Reading a minibinder interface on an NADPH-dependent FMN reductase

Target, an NADPH-dependent FMN reductase: MKIGIIIHSHSGNTLSVAQKIKDRLAAAGHSVNLEQVTAVNGDPKEARNVQLKDIPDTSKYDLLIFGAPVWAFSLSPVMKLYLSQLPSMQGKKIGCFVTQQLRFRFMGGNNAISQMKKACQSKGGSIYETGIVNWSHKQREARIEEVVQKLGEV

Starting minibinder, 63 residues: QKRRLKALRNIKKGMKKLSKEEKKEALEQLKNAFDNRREDVSSEYIMEHKDEFLKMAEEVVKQ

Predicted structure:
Amino acid sequence: MKIGIIIHSHSGNTLSVAQKIKDRLAAAGHSVNLEQVTAVNGDPKEARNVQLKDIPDTSKYDLLIFGAPVWAFSLSPVMKLYLSQLPSMQGKKIGCFVTQQLRFRFMGGNNAISQMKKACQSKGGSIYETGIVNWSHKQREARIEEVVQKLGEV
Amino acid sequence: QKRRLKALRNIKKGMKKLSKEEKKEALEQLKNAFDNRREDVSSEYIMEHKDEFLKMAEEVVKQ
């Protein structure tokens, strides 16, 4: 099937997780593209004045995986804006993940993943799996592998 | 934009469920994030309410 992994990544954390998901899905025989959403100004301090630069097209994918960091205890404003301007996701399977630097999911991760799910569902997308990666956890690598395995089971 | 912070309420609720050791860790992580202006807290609104977040976290640790 045609799979698109579409992420916003500022520090590289989200990108590294996305690459692992891509590698797993490609090893399973899927056609997988990894694309990035970018903003004209990528500075977290300017999050309320987001203007998108690279805007990946979702129309060619049967399954989409969205990934983004937690910014200001919520979903990245770049990813939030990107999702808001997408066309219908009716008939598409959707995976979601977020990365956060703080250890505890209640410090943004839970809110961010909920926001991402709702944005996709409001456009008719069907959520098959979600994940939260806590970057500052000592067992980060095991956590990443768990999320990669879950999102890679399509 | 609400003047009350959903993030403040959610973090308080989450911290209250932590062990004493974990509460201290959560407080230190918040202090570090604010001191270094990490993306977790790096918005004008969140930074303007830094003292509210830290005071709340300190109060929860004392419980």

The site centred on two target loops, one carrying Trp71, Ala72 and Phe73, the other running from Gln101 to Met107. The binder met them with its helices and connecting loops. Nothing here was made or assayed, so all structures and binding effects are predictions. Replacements always refer to the binder, and "the template" means the best design so far.

1. For this binder, p.Leu18Trp, p.Glu22Ile, p.Gln29Trp and p.Asp40Ser were predicted to hinder binding severely. The mutant could not be placed reliably. The original residues had supplied packing on target Phe104, a salt bridge to Arg103 and hydrogen bonds to the target backbone, but no single loss could be blamed.

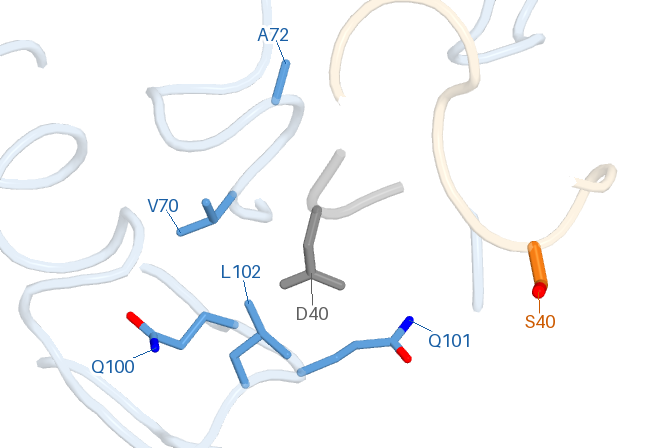
The p.Asp40Ser replacement overlaid on the earlier pose near target Ala72, Gln101 and Leu102, with the old side chain gray, the new orange and target residues blue. The close-ups each come from a single predicted structure, whose polar contacts are dashed; the text follows the consensus of the predictions, so the two can differ.

2. The mutant with p.Gln1Asn and p.Leu18Phe was expected to lose affinity. Position 1 made no lasting contact either way. Phe18 lay against target Phe104 and Phe106 as leucine had, but binder Glu22 lost Arg103 and Phe104, so the larger ring may have disturbed its neighbour.

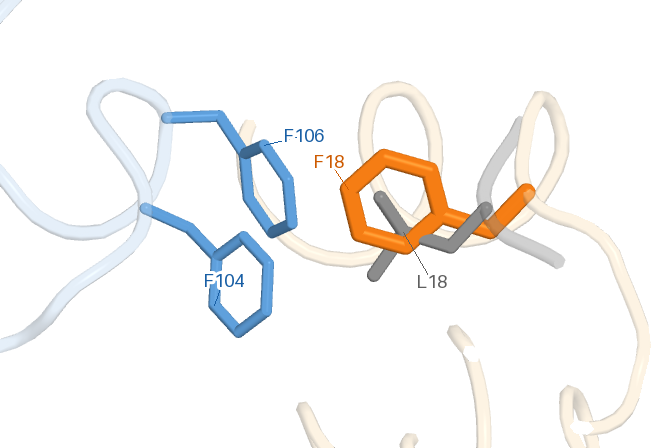
The p.Leu18Phe replacement with target Phe104 and Phe106.

3. With p.Arg38Leu and p.Glu48Gly, modelled binding improved, and this became the template. Leu38 gave up arginine's hydrogen bond to target Gln101 but kept the packing, suggesting that the bond was dispensable. Position 48 stayed off the interface, while binder Ala33 and Ile46 gained contact with target Leu102 and Ala72, respectively.

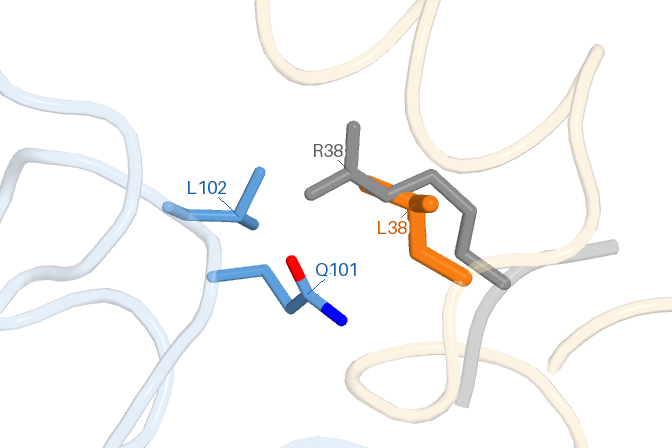
The p.Arg38Leu replacement with target Gln101 and Leu102.

4. The computed effect of p.Arg37Glu and p.Asp40Trp on affinity was strongly detrimental. Glu37 turned a like-charge encounter with target Lys45 into a salt bridge. Trp40 kept its main-chain bonds to target Ala72 and Phe73 but lost aspartate's hydrogen bonds to the Gln101 and Leu102 backbone, which probably outweighed the new charge pair.

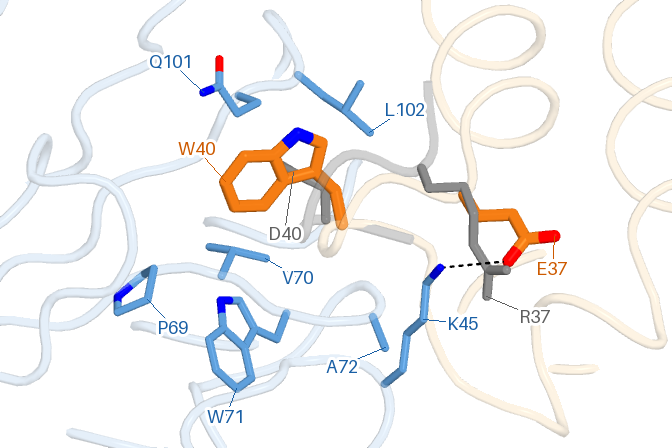
The p.Asp40Trp and p.Arg37Glu replacements with target Lys45, Ala72, Gln101 and Leu102.

5. Modelled next were p.Ala26Gly and p.Tyr45Glu, which appeared to enhance binding and were carried forward. In helix 2, Gly26 only grazed target Phe104, where alanine had packed. Glu45 brushed target Glu46, and binder Lys6 gained a hydrogen bond to Asn111. These contacts did not readily explain the gain.

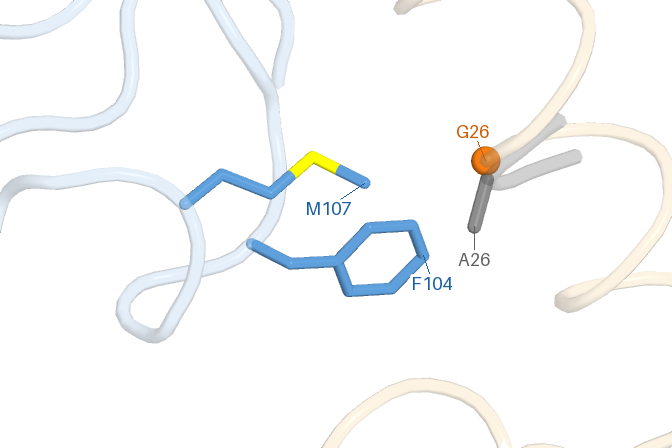
The p.Ala26Gly replacement with target Phe104 and Met107.

6. With p.Glu22Arg, p.Gly26Ile, p.Glu39Tyr and p.Glu44Leu, binding was likely to be poorer. Arg22 put a positive charge beside target Arg103 in place of a salt bridge, and Leu44 gave up the bridge to target Arg48. Ile26 added hydrophobic packing and Tyr39 traded a hydrogen bond to target Trp71 for one to His10, apparently too little compensation.

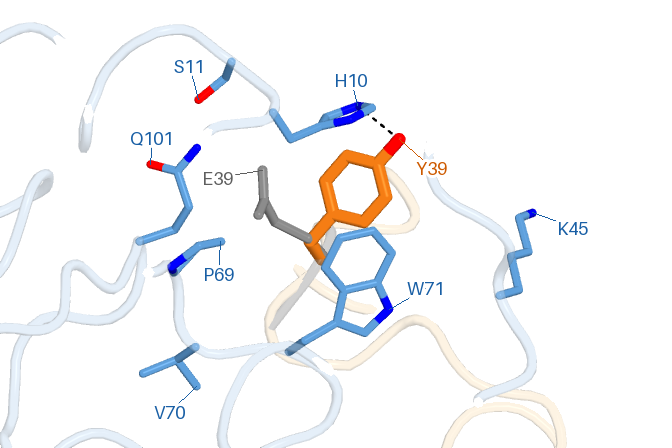
The p.Glu39Tyr replacement with target His10 and Trp71.

7. The pair p.Glu22Lys and p.Leu30Ile was predicted to hinder binding badly, leaving no dependable pose. Lysine presumably repelled target Arg103, which glutamate had paired with. Beta-branched isoleucine may also have fitted poorly where Leu30 had met target Phe73 and Met107.

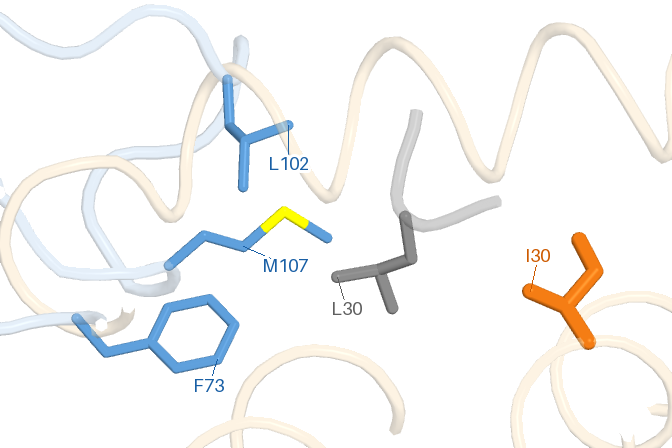
The p.Leu30Ile replacement overlaid on the earlier pose near target Phe73, Leu102 and Met107.

8. The mutant carrying p.Ile11Ser, p.Gln29Tyr, p.Asp40Asn and p.Glu45Asn was expected to lose much of its affinity. Its placement was too uncertain to read contacts. Serine removed the hydrophobic bulk facing target Phe73 and Met107, and positions 29 and 40 had both bonded to the target backbone, so several causes were plausible.

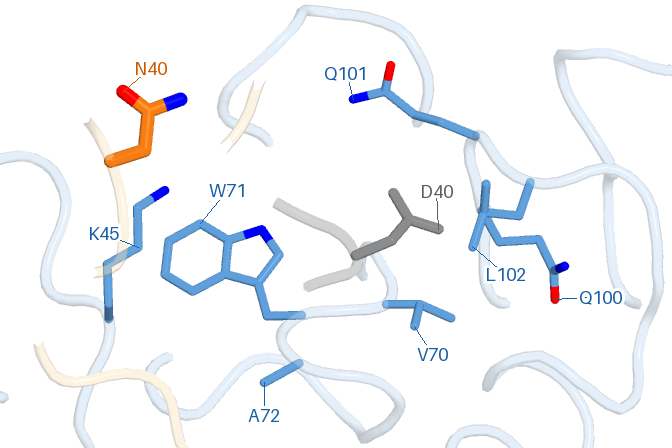
The p.Asp40Asn replacement overlaid on the earlier pose near target Ala72, Gln101 and Leu102.

9. With p.Arg3Asp and p.Leu18Asn, computed binding deteriorated. Asp3 merely came near target Lys80. Polar Asn18 scarcely reached target Phe104 and Phe106, which leucine had covered, and this seemed the likelier cause. Binder Asp40 also lost its bond to the Leu102 backbone.

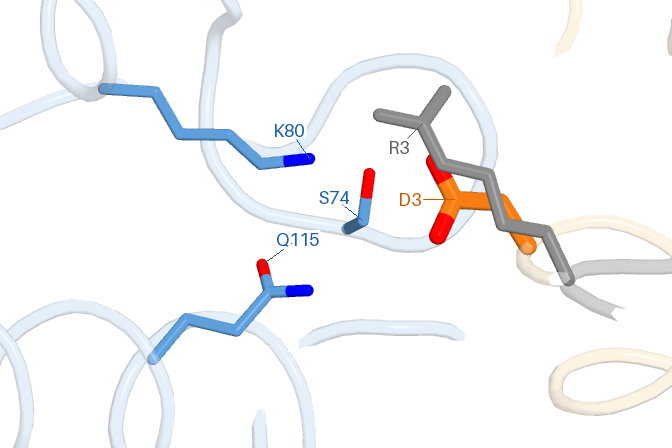
The p.Arg3Asp replacement with target Ser74, Lys80 and Gln115.

10. The predicted effect of p.Gln29Glu and p.Asp40Ser was detrimental. Glu29 retained glutamine's bond to the target Arg103 backbone. Ser40 kept the main-chain pairing but no longer bonded to target Gln101 and Leu102, suggesting that serine was too short to do aspartate's job.

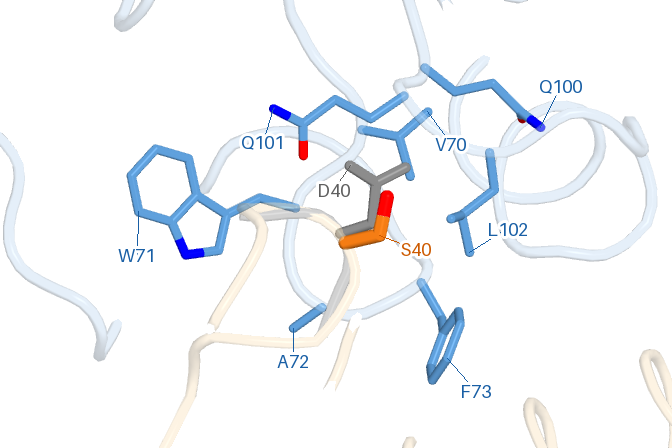
The p.Asp40Ser replacement with target Ala72, Phe73, Gln101 and Leu102.

11. Modelling p.Gly26Glu with p.Glu39Gln suggested greatly impaired binding. Glu26 gained a salt bridge to target Arg103, but binder Gln29 lost its hold on Leu102 and the Arg103 backbone, perhaps through crowding. Gln39 also dropped glutamate's hydrogen bond to target Trp71.

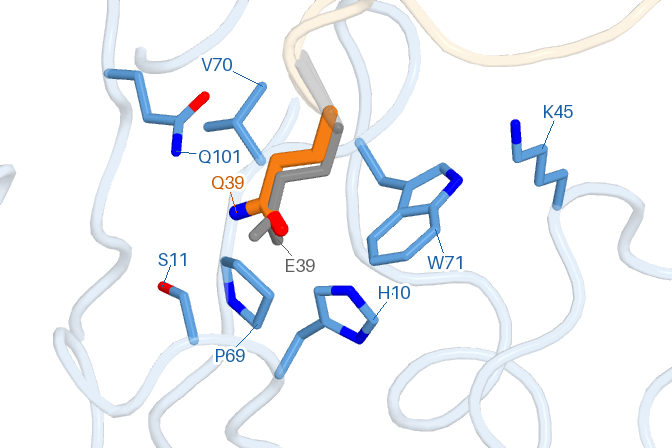
The p.Glu39Gln replacement with target His10, Pro69 and Trp71.

12. Given p.Asn10Tyr and p.Leu38His, binding was likely to be poorer. Tyr10 packed on target Phe106, which asparagine had only skimmed, and bonded to Asn110. However, His38 loosened leucine's contact with target Gln101, and binder Glu39 lost its main-chain bond to Ala72. The loop's losses may have mattered more.

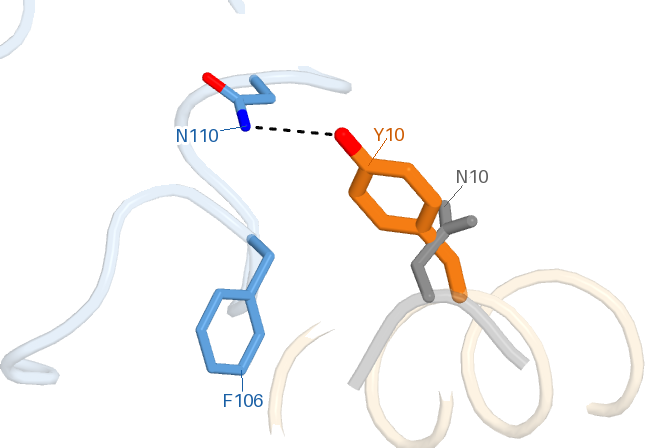
The p.Asn10Tyr replacement with target Phe106 and Asn110.

13. Together, p.Arg4Trp, p.Asn10Asp, p.Ser42Tyr and p.Lys62Ala were predicted to help binding, giving a new template. Positions 4 and 62 stayed clear of the target, and position 10 remained marginal. Where serine had made only glancing contacts, Tyr42 packed against target Lys45 and Trp71 and made a backbone hydrogen bond to Trp71. That was a plausible source of the gain, though never tested alone.

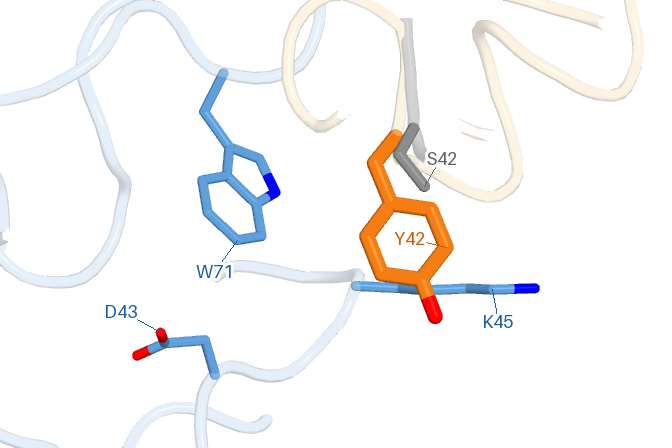
The p.Ser42Tyr replacement with target Asp43, Lys45 and Trp71.

14. The mutant with p.Leu30Met and p.Val41Asn was expected to lose affinity sharply. Met30 kept target Met107 but lost Phe73. Asn41 still touched Phe73, now with a polar amide in place of valine's methyl groups. Both probably degraded the hydrophobic cover around that ring.

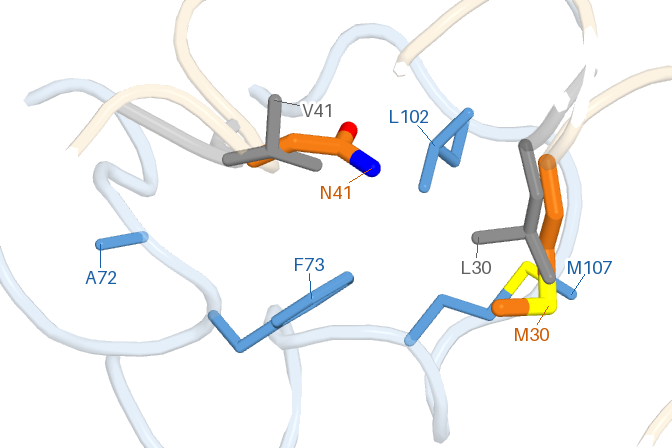
The p.Leu30Met and p.Val41Asn replacements with target Phe73 and Met107.

15. With p.Lys6Thr, p.Ile11Phe, p.Gln29Asp and p.Phe53Glu, modelled binding deteriorated. Thr6 lost a faint contact, and Phe11 kept isoleucine's partners. Asp29 gained a salt bridge to target Arg103 while binder Glu22 lost its own. Glu53 abandoned target Phe73, a plausible cost of exchanging a ring for a charge.

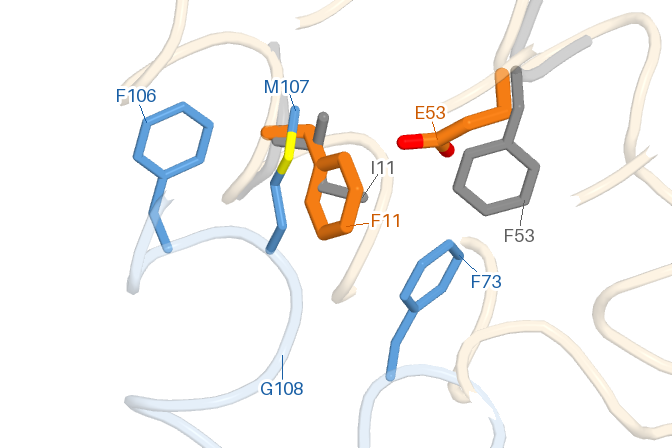
The p.Ile11Phe and p.Phe53Glu replacements with target Phe73, Phe106 and Met107.

16. The computed effect of p.Glu22Gln, p.Glu25Thr, p.Leu30Phe and p.Glu39Met was detrimental. Phe30 added contact with target Leu102, and Met39 preserved glutamate's contacts. Neutralizing positions 22 and 25, however, removed their salt bridges to target Arg103, the most evident loss.

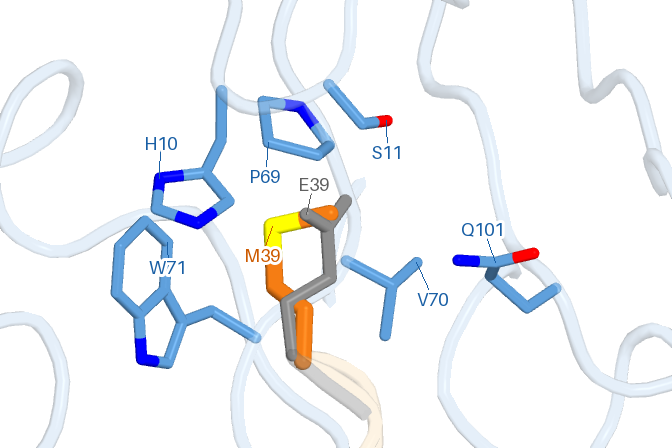
The p.Glu39Met replacement with target His10, Pro69 and Trp71.

17. In the model, p.Leu18Asp and p.Glu22Arg appeared to impair binding. Asp18 largely withdrew from target Phe104 and Phe106, while Arg22 swapped the Arg103 salt bridge for a like-charge approach. Both the packing and the charge match seemed to suffer.

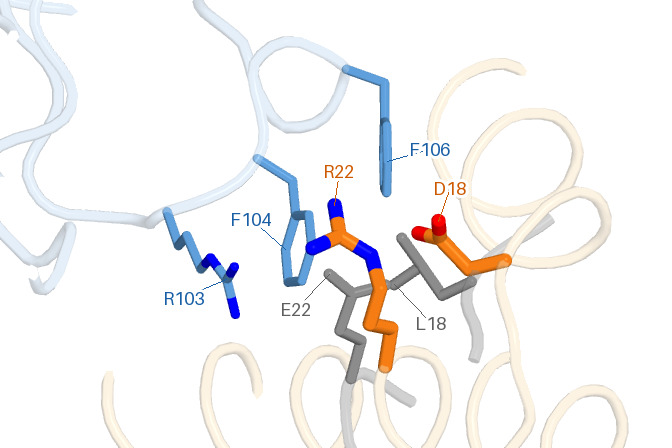
The p.Glu22Arg and p.Leu18Asp replacements with target Arg103, Phe104 and Phe106.

18. With p.Lys13Arg, p.Gly14Pro, p.Leu38Asp and p.Ser43Asp, binding was likely to be far poorer. Arg13 stayed off the target. Pro14 and Asp43 firmed up contact with target Phe106 and Ala72, respectively, but Asp38 lost most of leucine's packing on Gln101. Proline may also have distorted helix 1, where binder Met15 lost target Met107.

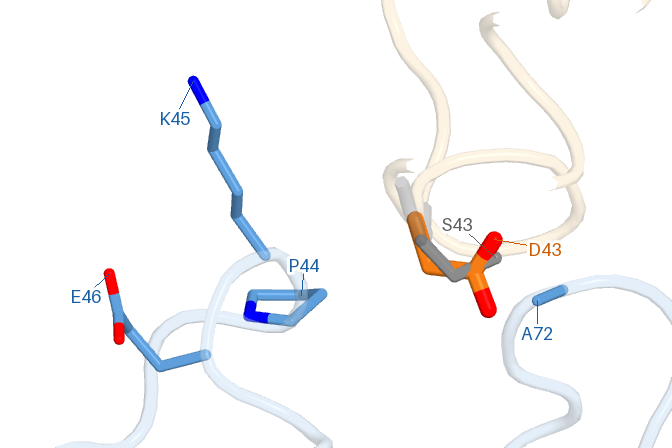
The p.Ser43Asp replacement with target Lys45, Glu46 and Ala72.

The best design was mutant 13, which also carried the replacements from mutants 3 and 5. It had a confidently modelled interface and was predicted to bind far better than the start.

Final sequence: QKRWLKALRDIKKGMKKLSKEEKKEGLEQLKNAFDNRLEDVYSEEIMGHKDEFLKMAEEVVAQ

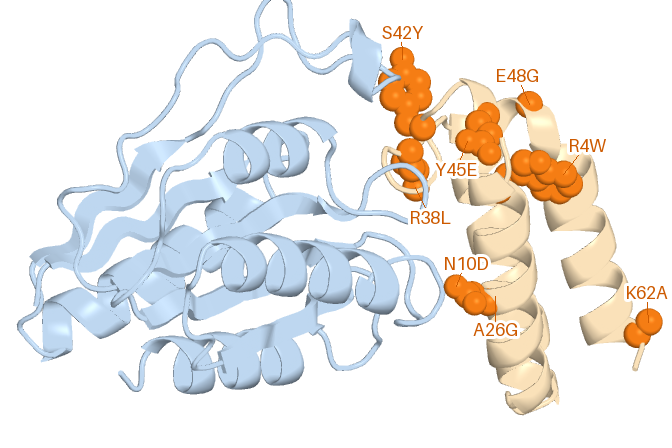
The final complex, with the target pale blue, the binder pale orange and side chains differing from the start as orange spheres.

Overall, the predictions favored hydrophobic cover for target Phe73, Phe104, Phe106 and Met107, supplied by binder Ile11, Met15, Leu18, Leu30, Val41, Ile46 and Phe53. They favored glutamates at 22 and 25 beside target Arg103, and Gln29 against its backbone. In the binder loop, they favored main-chain pairing through positions 39 and 40, with Asp40 also bonding to target Gln101 and Leu102, flanked by Leu38 and Tyr42.

The things to avoid, by these predictions, were positive charge at 22, polar residues in the hydrophobic patch, larger side chains at 26 and replacements of Asp40. Since every mutant combined replacements, these preferences remained inferences, but an added salt bridge repeatedly failed to rescue a design that had lost existing contacts.